# A minibinder on the face of a bacterial ABC transporter ATP-binding protein

The surface this binder covered, on a bacterial ABC transporter ATP-binding protein, ran from a glycine-rich turn across exposed phenylalanines to a greasy helical patch, with charged residues along the way. The 76-residue minibinder met it with two helices and their connecting loop. All structures and binding outcomes here are computational predictions, and none comes from an assay.

Target: MTLLETTALSVTFGGLHAVEQVDISIQVGGFVGLIGPNGAGKTTFIDAITGFVPISEGSIVFDGQRIDDLAPDVRARRGLTRTFQQLELFEDLTVRDNLLAAAENPKWTDMILDAFHPGRASTSTADVDWALGVVDMADTCDRYPSELSHGQRKLIAVARALAARPKLVLLDEPAAGLDTTESQALGEQLMRLVDHDTTVFLVDHDMGLVLSVCDYIYVLDSGGVIAEGTPAEVRNDPNVISAYLGTHADESSADDASESGR

Starting binder: MSLREQLEMAREEKRELKEIVDALNEKYGDPEVEITKEEAEDLASTLRMLRLKIGALQYQIEILEEKIKEEEAAEQ

Predicted structure:
């Protein structure tokens, strides 16, 4: 069953096509990735899906309903939740308190999460326990963020978004600032989200993370999808290699000679 | 500052920000407007920031409305 579908989605600013005719489909229970070089339109695309920029053409269907003209907070109330890379944990609050609703944690009234999830009293201890259980971090609830590894802090930030019980969570560069080992460990824990009826859309520039955890991947370049498929299909796609992994092509002159031979 | 004064200030600020968003969307919805890729990225970031502030103001408005109802109920 399709949870999110874009059809011919375009975003223009004046005469510039920042996103052009993009078709994606995310199935319930899927773990879908979006990668691409800087300036490829990834941020504009997820801003359009979440309602922060208007679409110019096409449609967005979420949970069987068109959401094209809904405000971001309305989309979030329907279960389309997004993390933001710049929202760090509160260092002076326990893990539990970072996840609790605004009514029990006043600092949440100023957080972007509350602006998208005005269900102030709907977050409960049970929702917190569930969210921590999903990311296998239940034993950390009484700890402070300073007691956690970088990767654990990223998982707690994900659990914070999960406490609202979304249907789809968009993870915006969750591996930013992590080394390869930390990113791989994060990826292993993120895969648990699917087992708990959570659909994931992972946007990241970390090719290794996306290829290791996603079951389907879209590759964006210059506002359009240049490739899509399973991790194996994307890893081997010449268009992806050329546009995103150009350094690999430079190190393998055989590929360049083959292309020149047309 | 009274709760009602705070509420009206939040409503006015929200209205002002929404007018800016609407004006930007109108101007840059015109395909004849020339814009670079870098300028488009800056525009998208600006729209995101403005809409996040609008959302935060909407939440603040809802809290203030709830507190005013509670004060009026307590006066009975």
């Amino acid at each position: 069953m399709t949870l999110l579908e874009t059809t011919a989605l375009s975003v223009t600013f004046g005469g510039l096509h920042a996103v052009e005719q993009v078709d994606i489909s995310i199935q319930v229970g899927g773990f879908v990735g979006l990668i691409g070089p800087n300036g490829a339109g990834k941020t504009t695309f997820i801003d359009a899906i979440t309602g922060f920029v208007p679409i110019s053409e096409g449609s967005i269907v979420f949970d069987g309903q068109r959401i094209d003209d809904l405000a971001p907070d309305v989309r979030a109330r329907r279960g389309l939740t997004r993390t933001f890379q710049q929202l760090e944990l509160f260092e002076d609050l326990t893990v539990r308190d970072n996840l609790l609703a605004a009514a029990e944690n006043p600092k949440w009234t100023d957080m972007i999460l509350d602006a998208f999830h005005p269900g102030r009293a709907s977050t409960s201890t049970a929702d917190v326990d569930w969210a921590l259980g999903v990311v296998d971090m239940a034993d950390t609830c009484d700890r402070y963020p300073s007691e956690l590894s970088h990767g654990q802090r990223k998982l707690i930030a994900v659990a914070r978004a999960l406490a609202a019980r979304p249907k789809l969570v968009l993870l915006d560069e969750p591996a930013a600032g992590l080394d390869t080992t930390e990113s791989q460990a994060l990826g292993e824990q993120l895969m648990r989200l699917v087992d708990h009826d959570t659909t994931v859309f992972l946007v990241d520039h970390d090719m290794g993370l996306v290829l290791s955890v996603c079951d389907y991947i879209y590759v964006l370049d210059s506002g359009g999808v240049i490739a899509e498929g399973t991790p194996a299909e994307v890893r081997n796609d010449p268009n992806v290699i050329s546009a995103y992994l150009g350094t690999h092509a430079d190190e393998s002159s055989a590929d360049d000679a083959s292309e020149s031979g047309r | 500052m009274s709760l009602r004064e705070q509420l009206e200030m939040a409503r006015e600020e929200k209205r002002e920000l929404k007018e800016i968003v609407d004006a930007l969307n109108e101007k840059y919805g015109d395909p004849e407007v020339e814009i670079t890729k870098e300028e488009a990225e800056d525009l998208a970031s600006t729209l995101r920031m403005l809409r996040l502030k609008i959302g935060a103001l909407q939440y603040q408005i809802e809290i203030l409305e709830e507190k005013i109802k509670e004060e009026e109920a307590a006066e009975q």

Each mutant was built on the baseline, the best design up to that point.

## The second helix and the loop before it

R48E/Y59F/E66D was predicted to bind more loosely than the starting design. The binder's Arg48 had formed a salt bridge with the target's Asp47 and rested on Phe52 and Phe84, whereas glutamate only brushed Thr43 and Gln85. The binder adopted a different pose, with its Phe59 against the target's Phe90, Asn98 and Arg160, and its Asp66 near the like-charged Glu104. Reversing the charge at 48 may have cost an anchor.

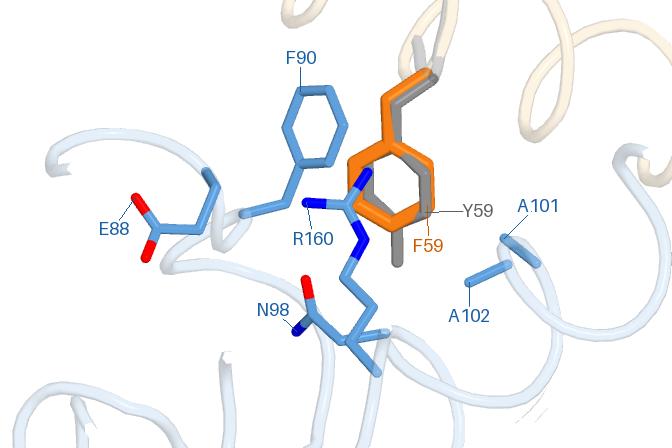
Y59F near the target's Phe90, Asn98 and Arg160, with the old binder laid onto the new pose (old side chain gray, new orange, target residues blue). Only one of the repeated predictions is pictured each time, with dashes for its possible hydrogen bonds; the discussion ignores those that don't recur across predictions.

Between K37F/E66M and the baseline, the predicted advantage went to the baseline. The binder's Lys37 had hydrogen-bonded to the backbone of the target's Gly39, which a phenylalanine side chain cannot do. The ring settled on the target's Leu16, Ala18 and Ser222, and the new methionine reached Phe116, but the pose shifted and the binder's Asn25 left the target's Pro54.

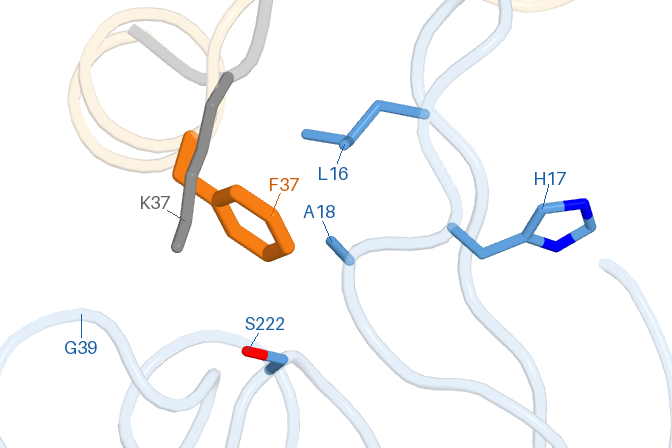
K37F with the target's Leu16, Ala18, Gly39 and Ser222.

D30F/L43R/E66R was expected to lose much of its affinity, and the complex could not be modelled reliably. The binder's Asp30 and Glu66 had made little contact, but its Leu43 had leaned on the target's Phe13. Putting a charge into that hydrophobic contact is the likeliest cause.

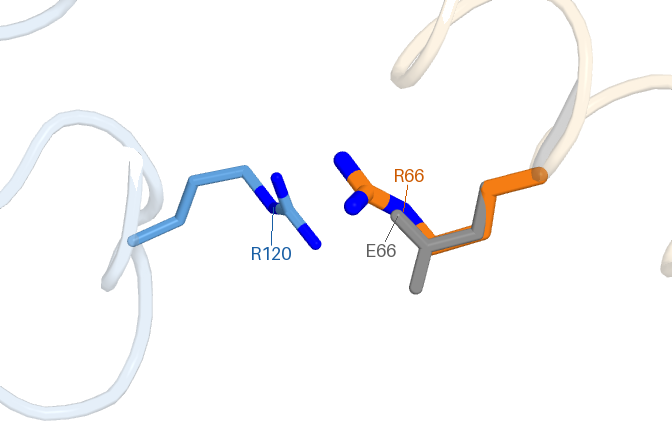
E66R and the target's Arg120, with the mutant laid onto the earlier design's pose.

With D30S/L47F/R51D, the modelled association deteriorated sharply, again leaving no trustworthy placement. The binder's Arg51 had lain against the target's Phe52, with its Leu47 just grazing Phe52 and Val53. A short, negative aspartate is a poor partner for an aromatic face, and the added ring may have crowded the site.

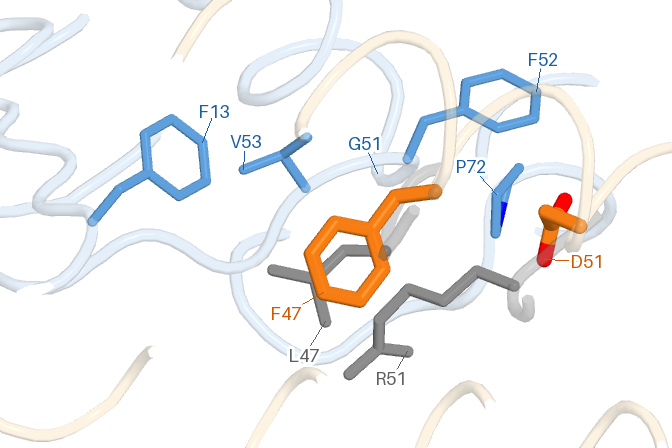
R51D and L47F around the target's Phe52, Val53 and Pro72.

## Around the target's Phe52

Predicted binding went up with R51Q/L52M, which became the baseline. The binder's Gln51 kept arginine's contact with the target's Phe52 and added Pro72. Its Met52 touched the same three target rings as leucine had: Phe52, Phe84 and Phe116. Flexible methionine may have fitted them better, or shedding a charge may have helped; the two changes were not separated.

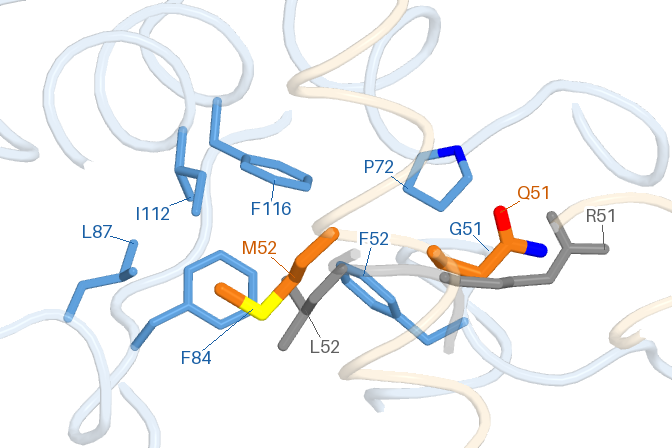
L52M and R51Q among the target's Phe52, Pro72, Phe84 and Phe116.

V33K/Q51Y/G55A bound more loosely in the prediction. The binder's Lys33 preserved the backbone hydrogen bond to the target's Gly15, and its Tyr51 kept glutamine's partners. Its Ala55 pressed on the target's Asp73, which glycine had hardly reached, and its Ile35 and Lys37 picked up the target's Leu16. These contacts do not explain the decline.

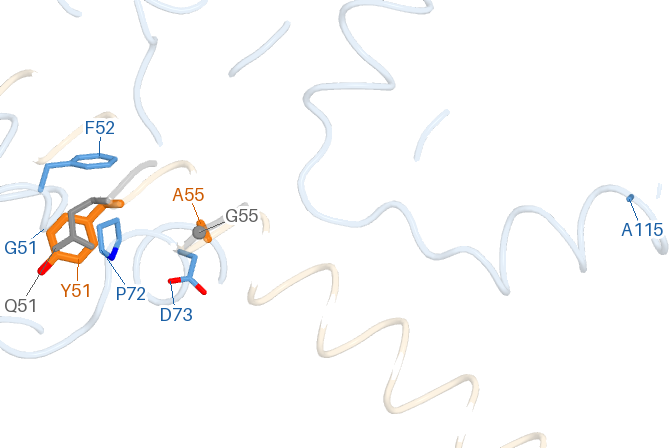
Q51Y and G55A beside the target's Phe52, Pro72 and Asp73.

Against P31N/A56F, the baseline held the computed advantage. Where the binder's Ala56 had no lasting contact, phenylalanine reached the target's Trp108, Met111, Ile112 and Leu113. Asparagine at 31, however, lost proline's backbone hydrogen bond to the target's Gly15, which may have outweighed the added packing.

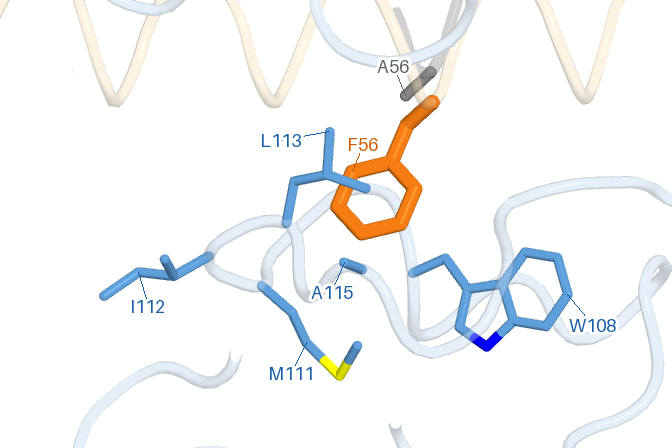
A56F with the target's Trp108, Met111, Ile112 and Leu113.

L47I/E62Q was predicted to lose affinity. The binder's Leu47 had by now settled on the target's Val53, and isoleucine, which branches closer to the backbone, scarcely reached it. Neutralizing the binder's Glu62 removed a salt bridge to the target's Arg77, and its Gln51 also slipped off Pro72. Any of these losses could have mattered.

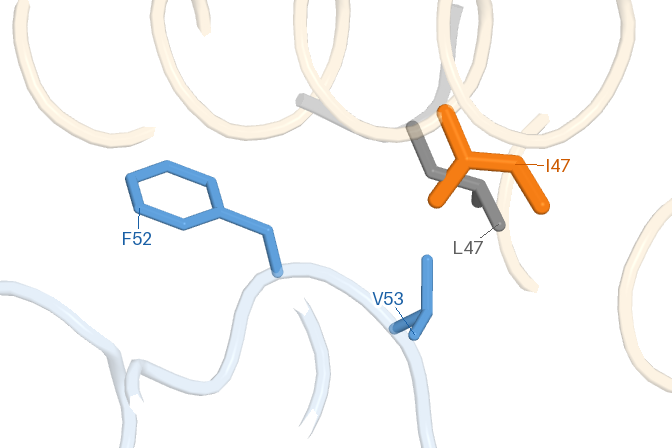
L47I beside the target's Phe52 and Val53.

## The target's Phe13 and its neighbors

With I35T/L43I/G55H, the association appeared to weaken in the model. The binder's positions 35 and 43 stayed on the target's Phe13, threonine adding a hydrogen bond to its backbone, and the binder's Tyr28 and Ala44 joined them. Histidine at 55 met the target's Asp73, as alanine had. Position 55 may have little room, though the contacts show no clear cause.

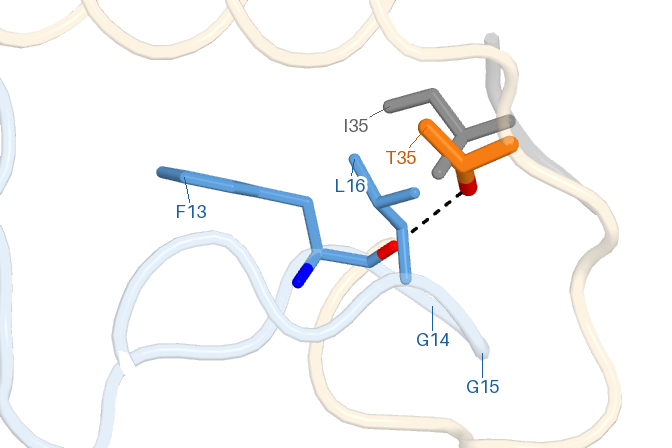
I35T next to the target's Phe13, Gly14, Gly15 and Leu16.

Computed binding went down with N25S/Y28W. Tryptophan retained the backbone hydrogen bond from the binder's position 28 to the target's Gly14 and spread over Phe13, Val53 and Pro54. Serine gave up most of asparagine's contact with Pro54, a loss the larger ring apparently did not repay.

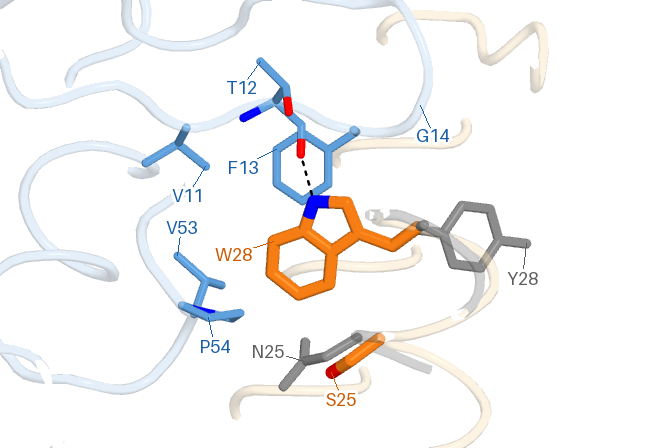
Y28W and N25S near the target's Phe13, Gly14, Val53 and Pro54.

A44V/E62Y was modelled as a looser binder than the baseline. Valine filled space that the binder's Ala44 had left open, touching the target's Phe13, Thr44, Asp47 and Val53, but offered the two polar residues no hydrogen bonds. Tyrosine at 62 found no partner to replace the salt bridge with the target's Arg77, and the binder's Gln51 again lost Pro72.

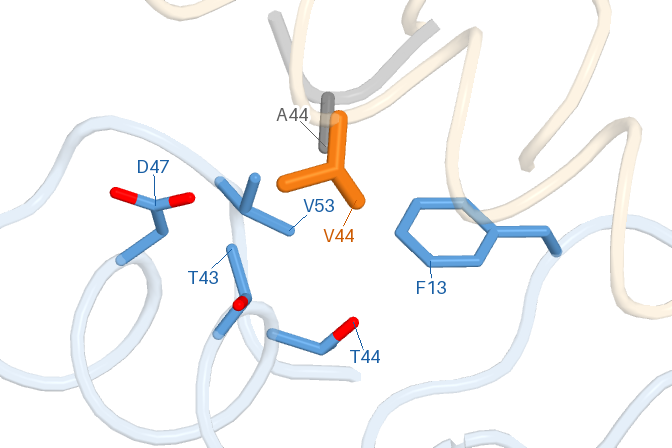
A44V among the target's Phe13, Thr44, Asp47 and Val53.

Between P31V/A44N/I63W and the baseline, the predicted advantage went to the mutant, and all three changes were carried forward. The binder's Asn44 lay against the target's Phe13 and hydrogen-bonded to Thr44 and Asp47, plausibly suiting this half-polar spot better than valine. Its Val31 kept the backbone bond to the target's Gly15, and its Trp63 reached Pro106 where isoleucine had held nothing. The binder's Ala40, Ala56 and Leu57 also gained contacts with the target's Leu16, Met111 and Trp108, respectively. No single change can take the credit.

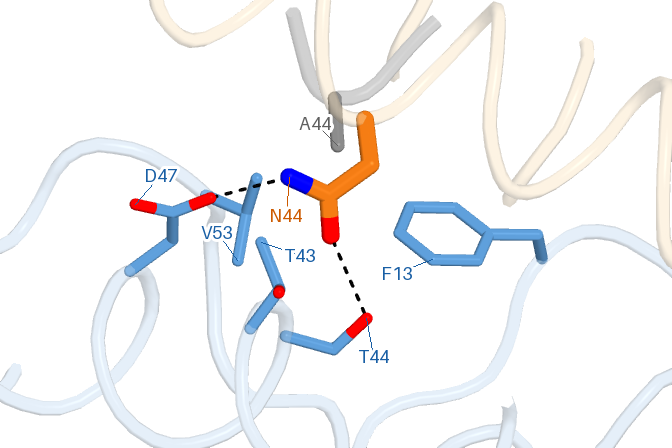
A44N among the target's Phe13, Thr43, Thr44 and Asp47.

## From the glycine turn to the target's Met111

K37I/R48N was expected to lose a great deal of affinity and yielded no dependable pose. It removed both the lysine that hydrogen-bonded to the target's Gly39 and the arginine that paired with Asp47 and covered Phe52. Both substitutes are uncharged and probably too short for those jobs.

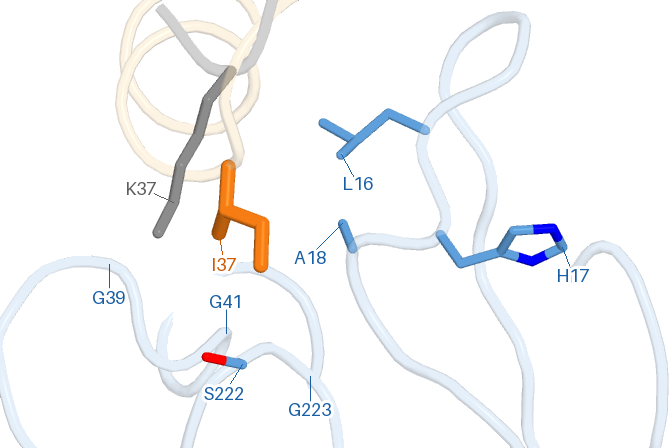
K37I near the target's Leu16, Gly39 and Ser222.

With L47R/Y59W, the predicted association deteriorated severely, and the binder's position became uncertain. Arginine put a charge where the binder's Leu47 had met the target's Val53. The binder's Tyr59 had come to rest on the target's Met111 and hydrogen-bond to Asp114, an arrangement that bulkier tryptophan, lacking the hydroxyl, may have been unable to copy.

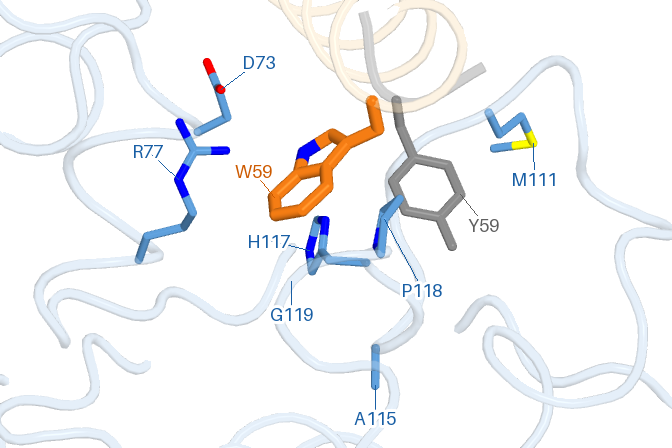
Y59W near the target's Asp73, Arg77, Met111 and Ala115.

Modelled binding fell with V33L/E62R. Leucine kept the backbone bond to the target's Gly15. The binder's Glu62 was by then only grazing the target's Arg77; arginine formed a salt bridge with Asp73 but sat near Arg77's like charge. Repulsion may have contributed, as may the contacts lost by the binder's Ala40 and Leu57.

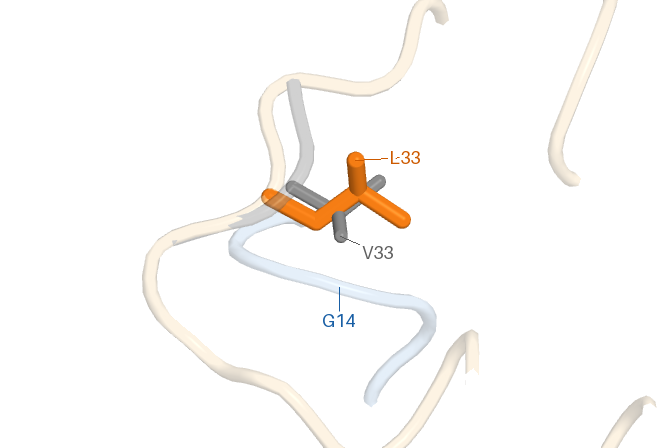
V33L beside the target's Gly14.

Q51M/A56Q was predicted to bind more loosely. Methionine at 51 kept the target's Phe52 and added Pro72, but glutamine at 56 lost alanine's contacts with the target's Trp108, Met111 and Ile112. The binder's Leu57 and Tyr59 also let go of Trp108, Met111 and Asp114, suggesting that a longer, polar side chain unseated this stretch of helix.

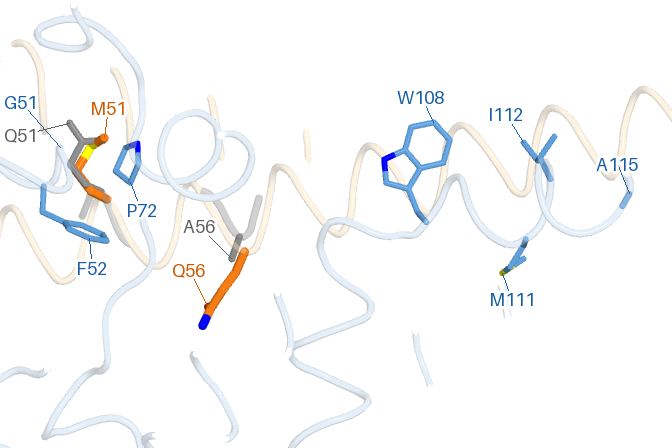
A56Q and Q51M with the target's Phe52, Pro72, Trp108, Met111 and Ile112.

## What this surface asks of a binder

The best design combined R51Q/L52M with P31V/A44N/I63W. It was predicted to bind far better than the start, with a confidently modelled interface.

Final binder: MSLREQLEMAREEKRELKEIVDALNEKYGDVEVEITKEEAEDLNSTLRMLQMKIGALQYQIEWLEEKIKEEEAAEQ

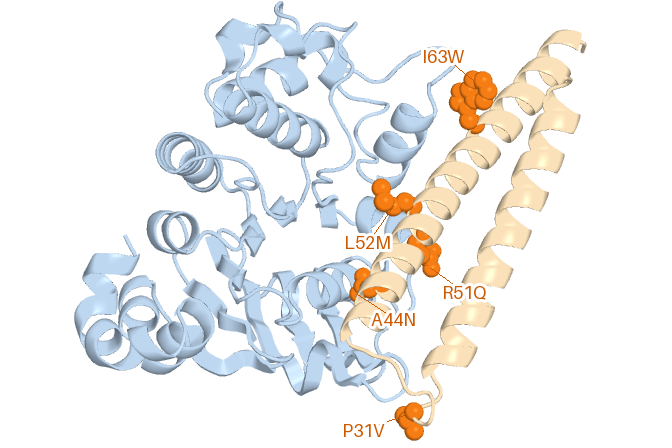
The whole final complex, with the target pale blue, the binder pale orange and the side chains that differ from the start as orange spheres.

Because changes always came in groups, preferences at individual positions remain inferences. The predictions favor a binder whose backbone at 28, 31 and 33 hydrogen-bonds to the target's Gly14 and Gly15. They favor nonpolar side chains at 35, 40 and 43 around the target's Phe13, leucine at 47 on Val53, and methionine at 52 among Phe52, Phe84 and Phe116, with glutamine beside it at 51. Farther along, they favor the binder's small Ala56, with Leu57, Tyr59 and Trp63, against the target's stretch from Pro106 to Asp114.

The preferred polar contacts run from the binder's Lys37 to the target's Gly39 backbone, Asn44 to Thr44 and Asp47, Arg48 to Asp47, and Tyr59 to Asp114. The predictions argue against replacing Lys37, Arg48 or Glu62, putting arginine at 43 or 47 or aspartate at 51, and enlarging Gly55 or Ala56. Extra packing was no guarantee, since several mutants gained contacts and still lost predicted affinity.